# Mutating a minibinder against a DUF3124 domain-containing protein

The target is a DUF3124 domain-containing protein from Cyanophyceae.

Target sequence: MPSLRPIWLCGLLLTTSVGFLSLDGSPAIARRREAPKVVRVTDVQLQSENIAGVWYHRLTGRVRNETATPARNVQIYYEIYDPTSQRLLEAGSTQLRNRVINSEGEAEFLVIPNTGGHVKITLVEWLSGDREYRSFQQMQEFPQ

Starting minibinder sequence: MDEEEKKFIDKLYEKFAKILKRRFGDDVKIERSKDGNTLYFYLEDVDPDDMRSVFYTFASLVRDASNFDLRVKFDGNNFKFVFENVD

A model of the two together, with the target as the first chain:
Amino acid sequence: MPSLRPIWLCGLLLTTSVGFLSLDGSPAIARRREAPKVVRVTDVQLQSENIAGVWYHRLTGRVRNETATPARNVQIYYEIYDPTSQRLLEAGSTQLRNRVINSEGEAEFLVIPNTGGHVKITLVEWLSGDREYRSFQQMQEFPQ
Amino acid sequence: MDEEEKKFIDKLYEKFAKILKRRFGDDVKIERSKDGNTLYFYLEDVDPDDMRSVFYTFASLVRDASNFDLRVKFDGNNFKFVFENVD
Repeated sequence: MPSLRPIWLCGLLLTTSVGFLSLDGSPAIARRREAPKVVRVTDVQLQSENIAGVWYHRLTGRVRNETATPARNVQIYYEIYDPTSQRLLEAGSTQLRNRVINSEGEAEFLVIPNTGGHVKITLVEWLSGDREYRSFQQMQEFPQ
Repeated sequence: MDEEEKKFIDKLYEKFAKILKRRFGDDVKIERSKDGNTLYFYLEDVDPDDMRSVFYTFASLVRDASNFDLRVKFDGNNFKFVFENVD
């Protein structure tokens, strides 16, 4: 699957009048298209290892609080798919061990899933500074 | 596991079991690990989309609690639901 979809190039074309390349101050031009400020998962890896004939799987990632207030009780949802058939093999969730992530803060998580495959982070939930639960439907695949 | 955590897990187990039985009938097979930290539910002939829906419902119920992981393994129309207290 191509990693460079025309969509991100189309977004660049929408933000520049040059039509081919703008590397510099485009952040101000792209402001309308910026991702919402959320609690976001990054650096997701699903590593699989066979030890004595038994498969073990480790799902790791990083969480960043892009919001302006502390995020509490962060809960991360994932799905694992068979890369060939695209069948859902596992759905799961983990609660971040860090009970609070301050604004612009980061934390890591580890899950031991029952299967390997292609991982999608589907949903992130957190208790915001105003004591309301917020969510972000990230729906982002992390191929390995 | 201390007594307060055990009572909390026991109450969650009862709530999850009630929900599953209401949705899928009384044939739900339920097991608990020896240390009481893991609850297993086994269902057969359940639509995967229904099980996914139930999974997100359970995850929502524990979001105020601490240190719980949930997993559903999908094996065709057979499912293993794992609810685990983790530190």

All structures and binding effects described here were predicted by computer, and none was measured experimentally.

1. The first variant carried N67Y+R71F. Binder Asn67, in a loop, made a backbone hydrogen bond to target Gln95, while Arg71, in strand 3, lay against target Glu90. Predicted binding was weaker than for the starting design, which remained the running best. The binder shifted, with Tyr67 only grazing target Gln95 and Arg99, and Phe71 grazing Tyr78. Both aromatic rings may have displaced useful polar residues while finding little surface to cover.

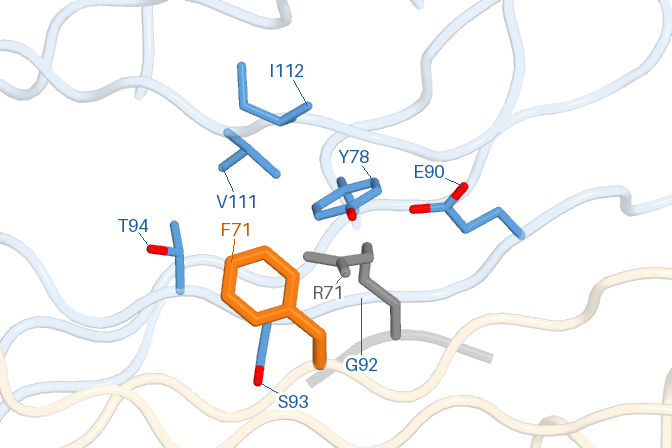
R71F near target Tyr78, Glu90 and Ile112, with the old side chain gray, the new one orange and target residues blue. Here and below, any dashes link polar atoms that lie close in one sampled model; the text follows the consensus of the predictions, so the two can differ.

2. R52L+S66Q changed Arg52 in helix 2, which formed a salt bridge with target Glu79, and loop residue Ser66, which brushed target Gln95 and Arg99. The modelled interface improved, making this the running best. Leu52 settled against target Leu88, and Gln66 reached target Arg99. A hydrophobic contact and a longer polar side chain may together have outweighed the lost salt bridge, though their contributions were not separated.

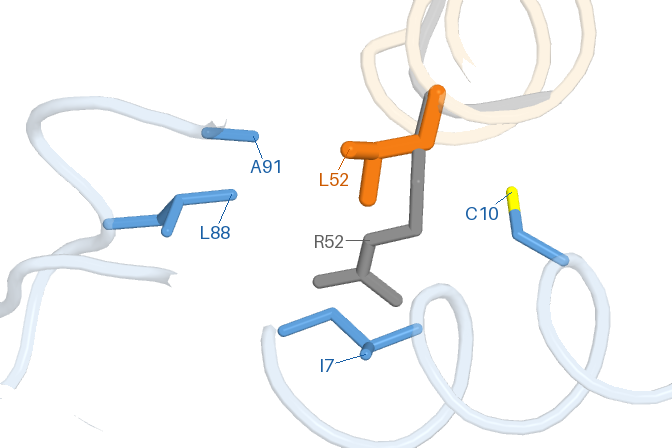
R52L near target Leu88 and Ala91, with the old binder laid onto the new pose.

3. P48E replaced a helix 2 proline that had no consistent contact with the target. The result was a large predicted loss, and the mutation was not kept. Glu48 only skimmed target Arg87 and Leu88. Binder Tyr56 gained a hydrogen bond to target Glu79, but the backbone bonds from Ala59 to target Gln75, and from Val62 and Phe68 to target Gln95, disappeared. These distant changes suggested that the helix sat differently in this variant.

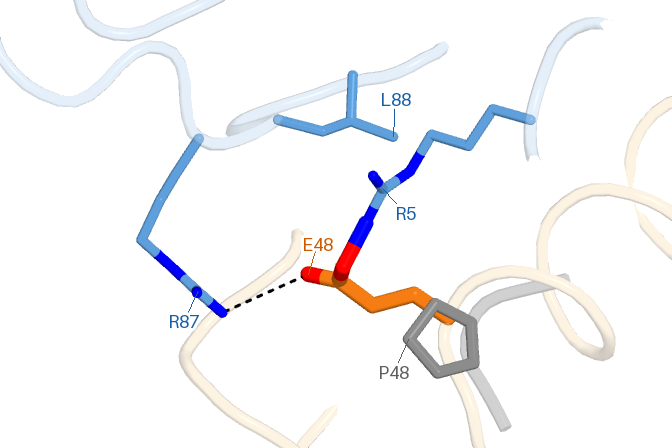
P48E beside target Arg5, Arg87 and Leu88.

4. K73V altered a strand 3 lysine that lightly touched target Leu89 and Asn114. This variant was favored by the calculation and became the running best. Val73 rested against target Glu90 and Asn114. Valine's short, branched side chain suits a β-strand, so it may have steadied this stretch while fitting the target more closely than flexible lysine.

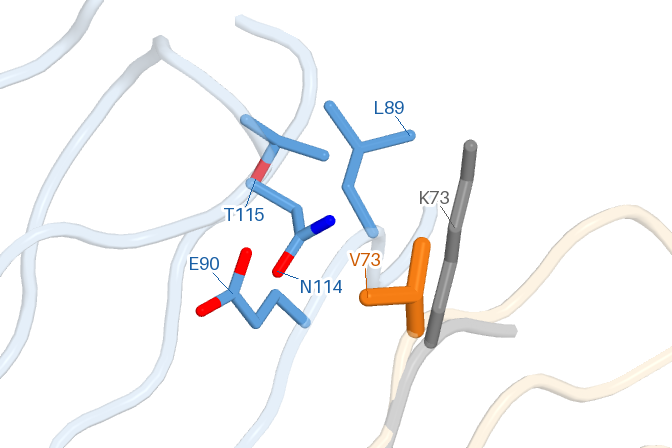
K73V among target Leu89, Glu90, Asn114 and Thr115.

5. L70V+R71K made conservative changes in strand 3. Leu70 paired backbone to backbone with target Ser93, while Arg71 lay against target Glu90 and hydrogen-bonded to Asn114. The modelled interface deteriorated, so the running best stood. Val70 preserved the pairing, and Lys71 bonded to target Asn114 and the Ile112 backbone but left Glu90. Binder Arg63 turned from target Tyr133 toward Gln95, Glu125 and Glu132, and Asp64 lost its bond to Tyr133. The new polar contacts apparently did not compensate.

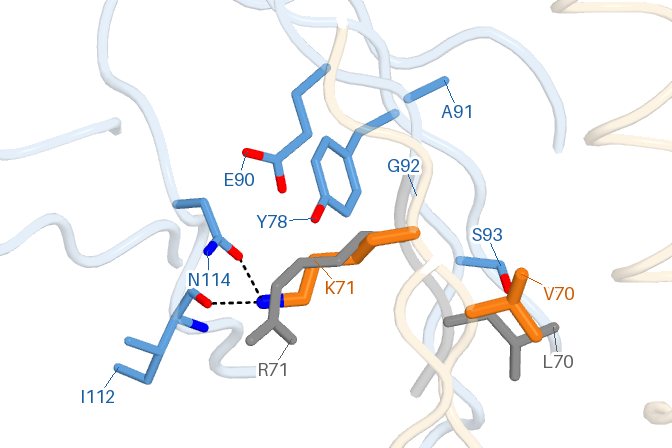
R71K and L70V near target Glu90, Ser93, Ile112 and Asn114.

6. A65G removed the methyl group from a loop alanine in faint contact with target Gln95 and Arg99. The variant was expected to be a weaker binder and was dropped. Gly65 had no lasting contact, and binder Arg63 and Asp64 again let go of target Tyr133, with Arg63 bonding to target Gln95 and Glu132 instead. Glycine may have loosened the loop that positioned them.

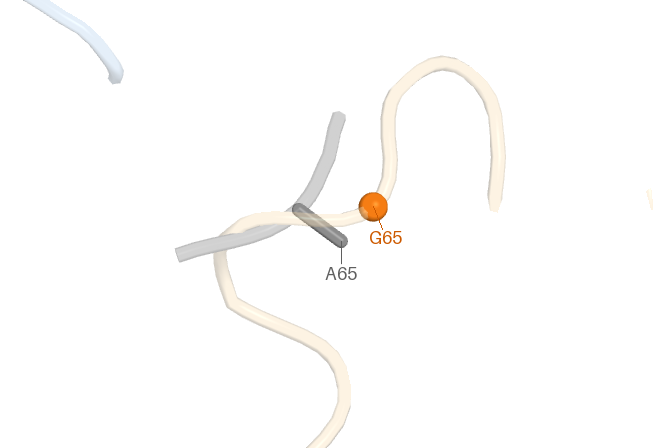
A65G, with no target residue close enough to be drawn.

7. G76D added a charge at a loop glycine that just reached target Arg87. It was disfavored by the calculation and set aside. Asp76 did form a salt bridge with that arginine, so the contacts did not explain the result. Possibly the loop needed a backbone shape that glycine adopts more easily.

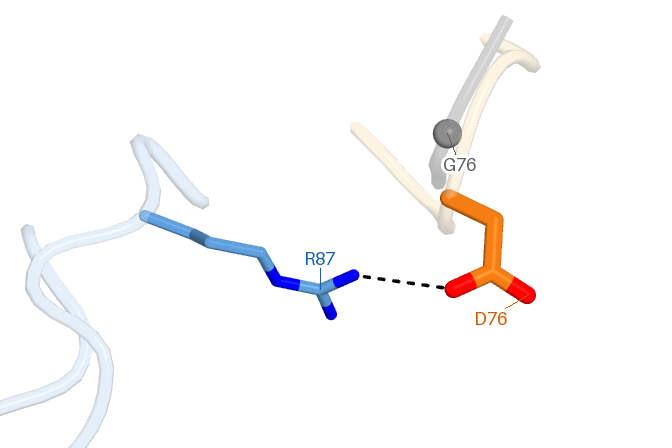
G76D beside target Arg87.

8. L52W+A59Y enlarged two helix 2 residues. Leu52 touched target Leu88, while Ala59 sat against target Tyr77 and made a backbone hydrogen bond to Gln75. Predicted binding was much weaker, and neither mutation was retained. Trp52 covered target Leu88 and Ala91, and Tyr59 contacted target Gln75 and hydrogen-bonded to Tyr77 and Glu125. However, binder Phe55 came away from target Ala91 and Ser93, and Val62 lost its bond to Gln95. The added bulk may have propped the helix off the target.

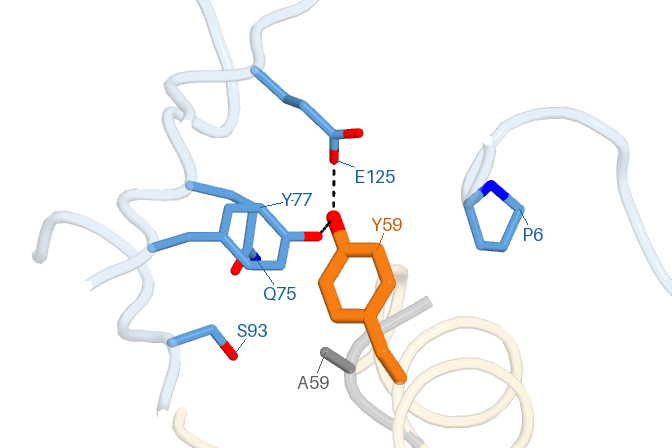
A59Y near target Gln75, Tyr77, Ser93 and Glu125.

9. In F55R+V72W, the residues replaced were Phe55 of helix 2, which covered target Tyr77, Ala91, Gly92 and Ser93, and Val72 of strand 3, which touched target Ala91 and paired with its backbone. The modelled interface deteriorated sharply, leaving the running best unchanged. Arg55 kept the Tyr77 contact and formed a salt bridge with target Glu79, while Trp72 held on to Ala91. Yet the binder moved, breaking hydrogen bonds from Arg63 to target Tyr133 and from Gln66 to target Arg99. Either mutation could have upset the fit.

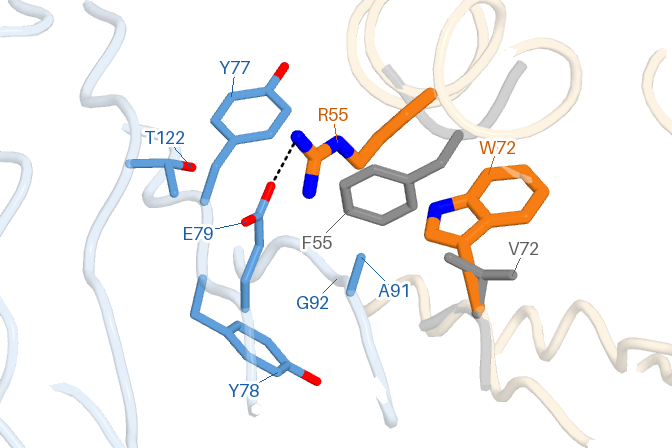
F55R and V72W near target Tyr77, Glu79 and Ala91, with the old binder laid onto the new pose.

10. V72W was next tried alone, again replacing the valine that met target Ala91. It produced a large predicted loss and was discarded. Trp72 retained the backbone pairing and also reached target Leu88, but binder Phe55, Ala59 and Val62 lost contacts with target Ser93, Gln75 and Gln95, respectively. Tryptophan probably crowded helix 2, and it could have accounted for the previous variant's loss by itself.

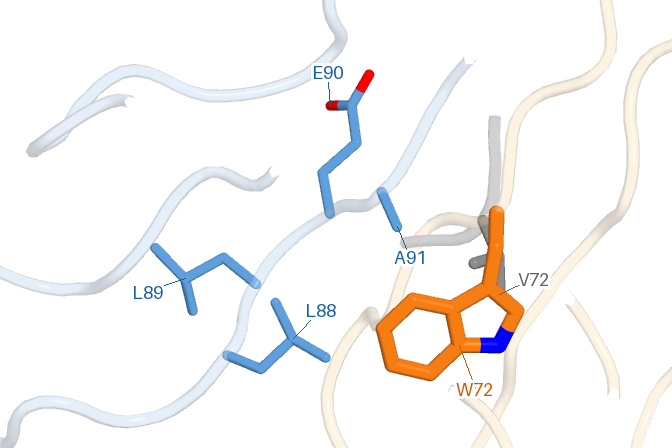
V72W next to target Leu88, Leu89, Glu90 and Ala91.

11. F55N put a small polar side chain in place of the ring covering target Tyr77 and Ala91 through Ser93. The calculation strongly disfavored it, and Phe55 stayed. No reliable binding arrangement emerged, so new contacts could not be assigned. In this sequence background, the binder seemed to depend on the ring to settle onto the target.

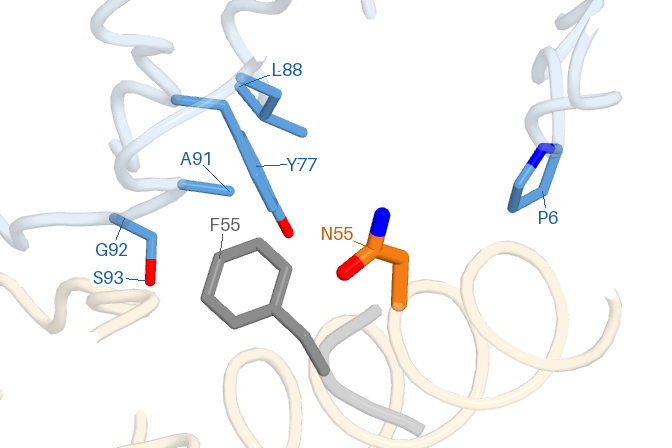
F55N near target Tyr77, Ala91, Gly92 and Ser93, with the variant laid onto the earlier design's pose.

12. P48E+F79A revisited Pro48 and also trimmed Phe79 in strand 4, neither of which consistently touched the target. Predicted binding was stronger, and both mutations entered the running best. Glu48 now leaned on target Leu88, while Ala79 remained outside the interface. Binder Gln66 lost its hydrogen bond to target Arg99, and Phe74 its side-chain contact with Leu89. The contrast with variant 3 suggested that Glu48 depended on its context: F79A, the intervening K73V, or both may have helped accommodate it.

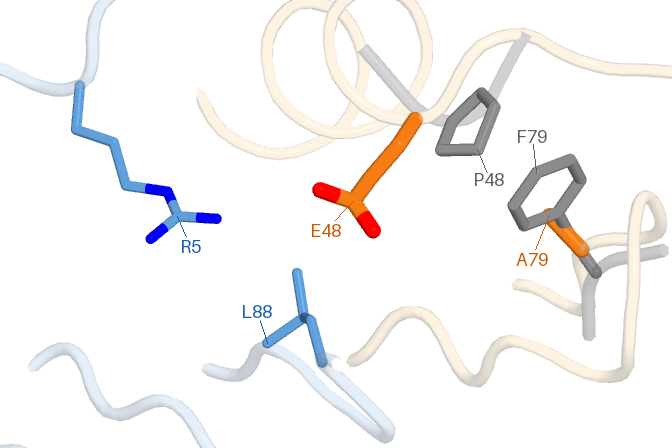
P48E and F79A, with target Arg5 and Leu88.

13. K6R+M51A changed Lys6 in helix 1 and Met51 in helix 2, both without regular target contacts. A predicted gain made this the running best. Neither new side chain engaged the target, but binder Phe68 gained a backbone-to-backbone hydrogen bond with target Gln95, extending the strand pairing. An adjustment within the binder may have allowed this, though it could not be traced to either mutation.

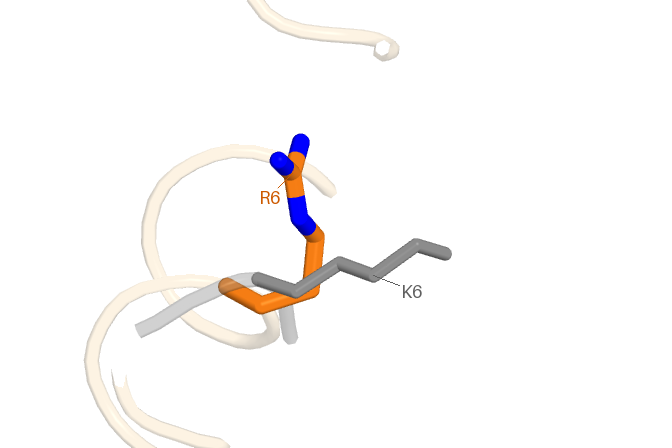
K6R, with no target residue near enough to be shown.

14. F55N was tried again on the updated running best, where Phe55 still covered target Tyr77 and Ala91 through Ser93. Predicted binding was essentially unchanged, and the mutation was not adopted. Asn55 only brushed target Ala91 and Gly92, while binder Arg71 gained a salt bridge with target Glu90. The mutations accepted since variant 11 may have made the binder less reliant on the ring.

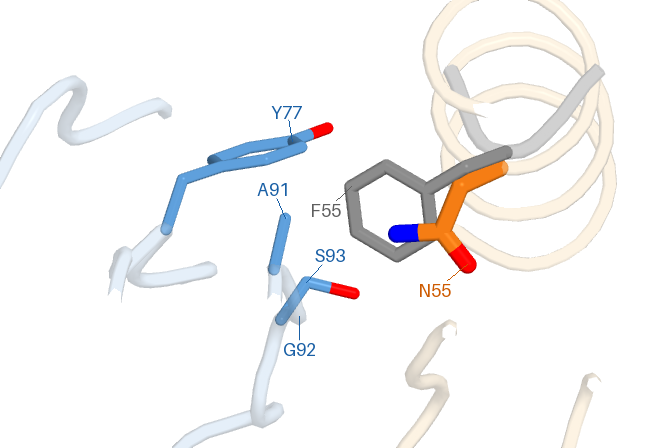
F55N facing target Tyr77, Ala91, Gly92 and Ser93.

15. F55V+R63I replaced the same phenylalanine along with Arg63, which lay against target Tyr133 and made a backbone hydrogen bond to it. The calculation rated this variant about level with the running best, which stayed in place. Val55 touched only target Gly92, while Ile63 kept contact with target Tyr133 and made a backbone bond to Asn73. Binder Asp69 gained a bond to the target Gln95 backbone, and Arg71 a salt bridge with Glu90. These additions may have offset the smaller surface at position 55.

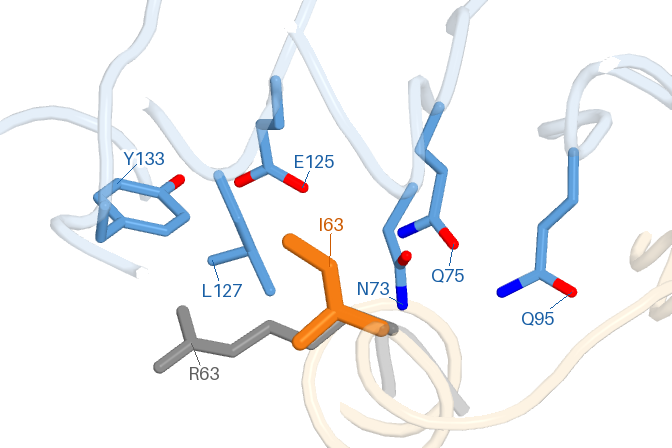
R63I near target Asn73, Gln75, Gln95, Glu125 and Tyr133.

16. R71Q+F74Q placed two glutamines in strand 3. Arg71 had contacted target Glu90 and hydrogen-bonded to Asn114, while Phe74 had rested on target Leu88 and paired with the Leu89 backbone. The variant was expected to be a much weaker binder and was not carried forward. Gln71 bonded to Glu90 and Gln74 kept the pairing, but the Asn114 and Leu88 contacts vanished. The binder shifted, and helix 2 lost contacts with target Ser93, Gln75 and Gln95. Backbone pairing was apparently insufficient without the side chains supporting it.

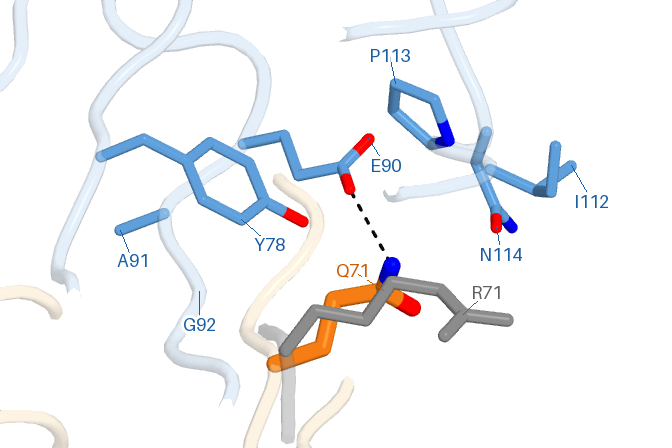
R71Q near target Tyr78, Glu90, Ile112 and Asn114.

17. Y56E+V72F changed Tyr56 of helix 2, which lay against target Tyr77, and Val72, the partner of target Ala91. The predicted loss was large, and the running best was retained. The binder could not be placed on the target with confidence. Removing an aromatic contact may have mattered, as may crowding at position 72, as suspected for tryptophan, but the two were not separated.

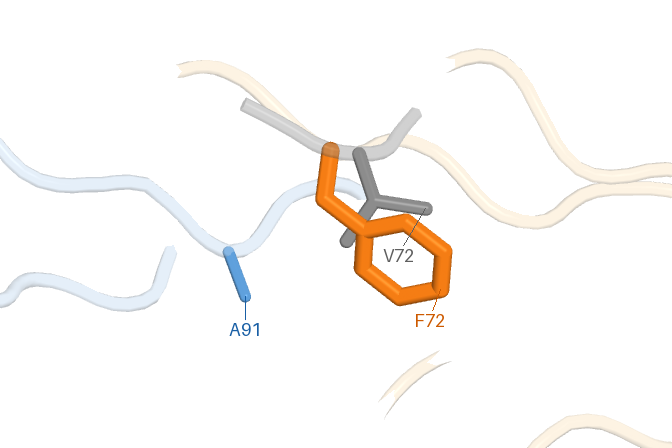
V72F beside target Ala91, with the variant laid onto the earlier design's pose.

The best design overall was variant 13, carrying K6R+P48E+M51A+R52L+S66Q+K73V+F79A. Its interface was modelled with confidence, and its predicted binding was much stronger than that of the starting design.

Final sequence: MDEEERKFIDKLYEKFAKILKRRFGDDVKIERSKDGNTLYFYLEDVDEDDALSVFYTFASLVRDAQNFDLRVVFDGNNAKFVFENVD

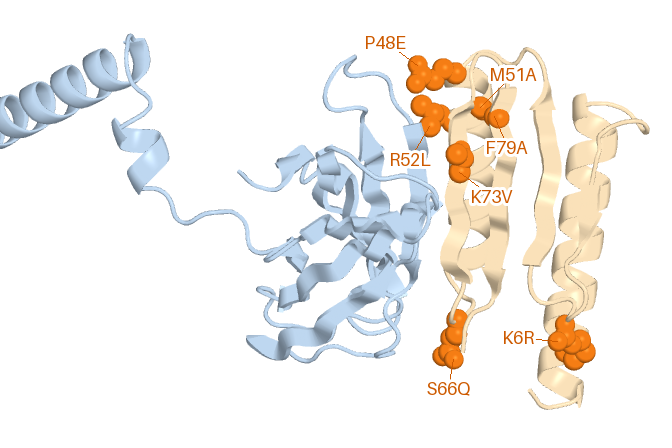
The final complex, with the target pale blue, the binder pale orange and the side chains that differ from the start as orange spheres.

Against this target, the predictions favored a paired strand with a closely seated helix beside it. Binder Phe68, Leu70, Val72 and Phe74 paired with the backbones of target Gln95, Ser93, Ala91 and Leu89, while binder Asp69 hydrogen-bonded to target Thr94. Compact valines suited positions 72 and 73. Arginine at 71 reached both target Glu90 and Asn114, and every variant replacing it was disfavored, although each carried a second mutation. Target Leu88 was best served by a design with hydrophobic Leu52 and Phe74, joined by Glu48, whose value depended on the surrounding sequence.

Along the helix, the preferred arrangement set aromatic Tyr56 and small Ala59 against target Tyr77. Phe55 covered the neighboring surface, though smaller residues were tolerated there once other mutations had accumulated. Beyond these, the calculations favored keeping binder Arg63 and Asp64 on target Tyr133, a long polar side chain at 66 near target Arg99, and the backbone bonds from Val62, Ala65 and Asn67 to target Gln95.

The predictions argued against large aromatics at binder position 72, enlarging 52 and 59 together, introducing glycine at 65, exchanging Gly76 for aspartate, and replacing Arg71 and Phe74 together with glutamine. New salt bridges and hydrogen bonds did not guarantee a predicted gain, and several of the largest losses came with the helix losing its hold on target Gln75 and Gln95.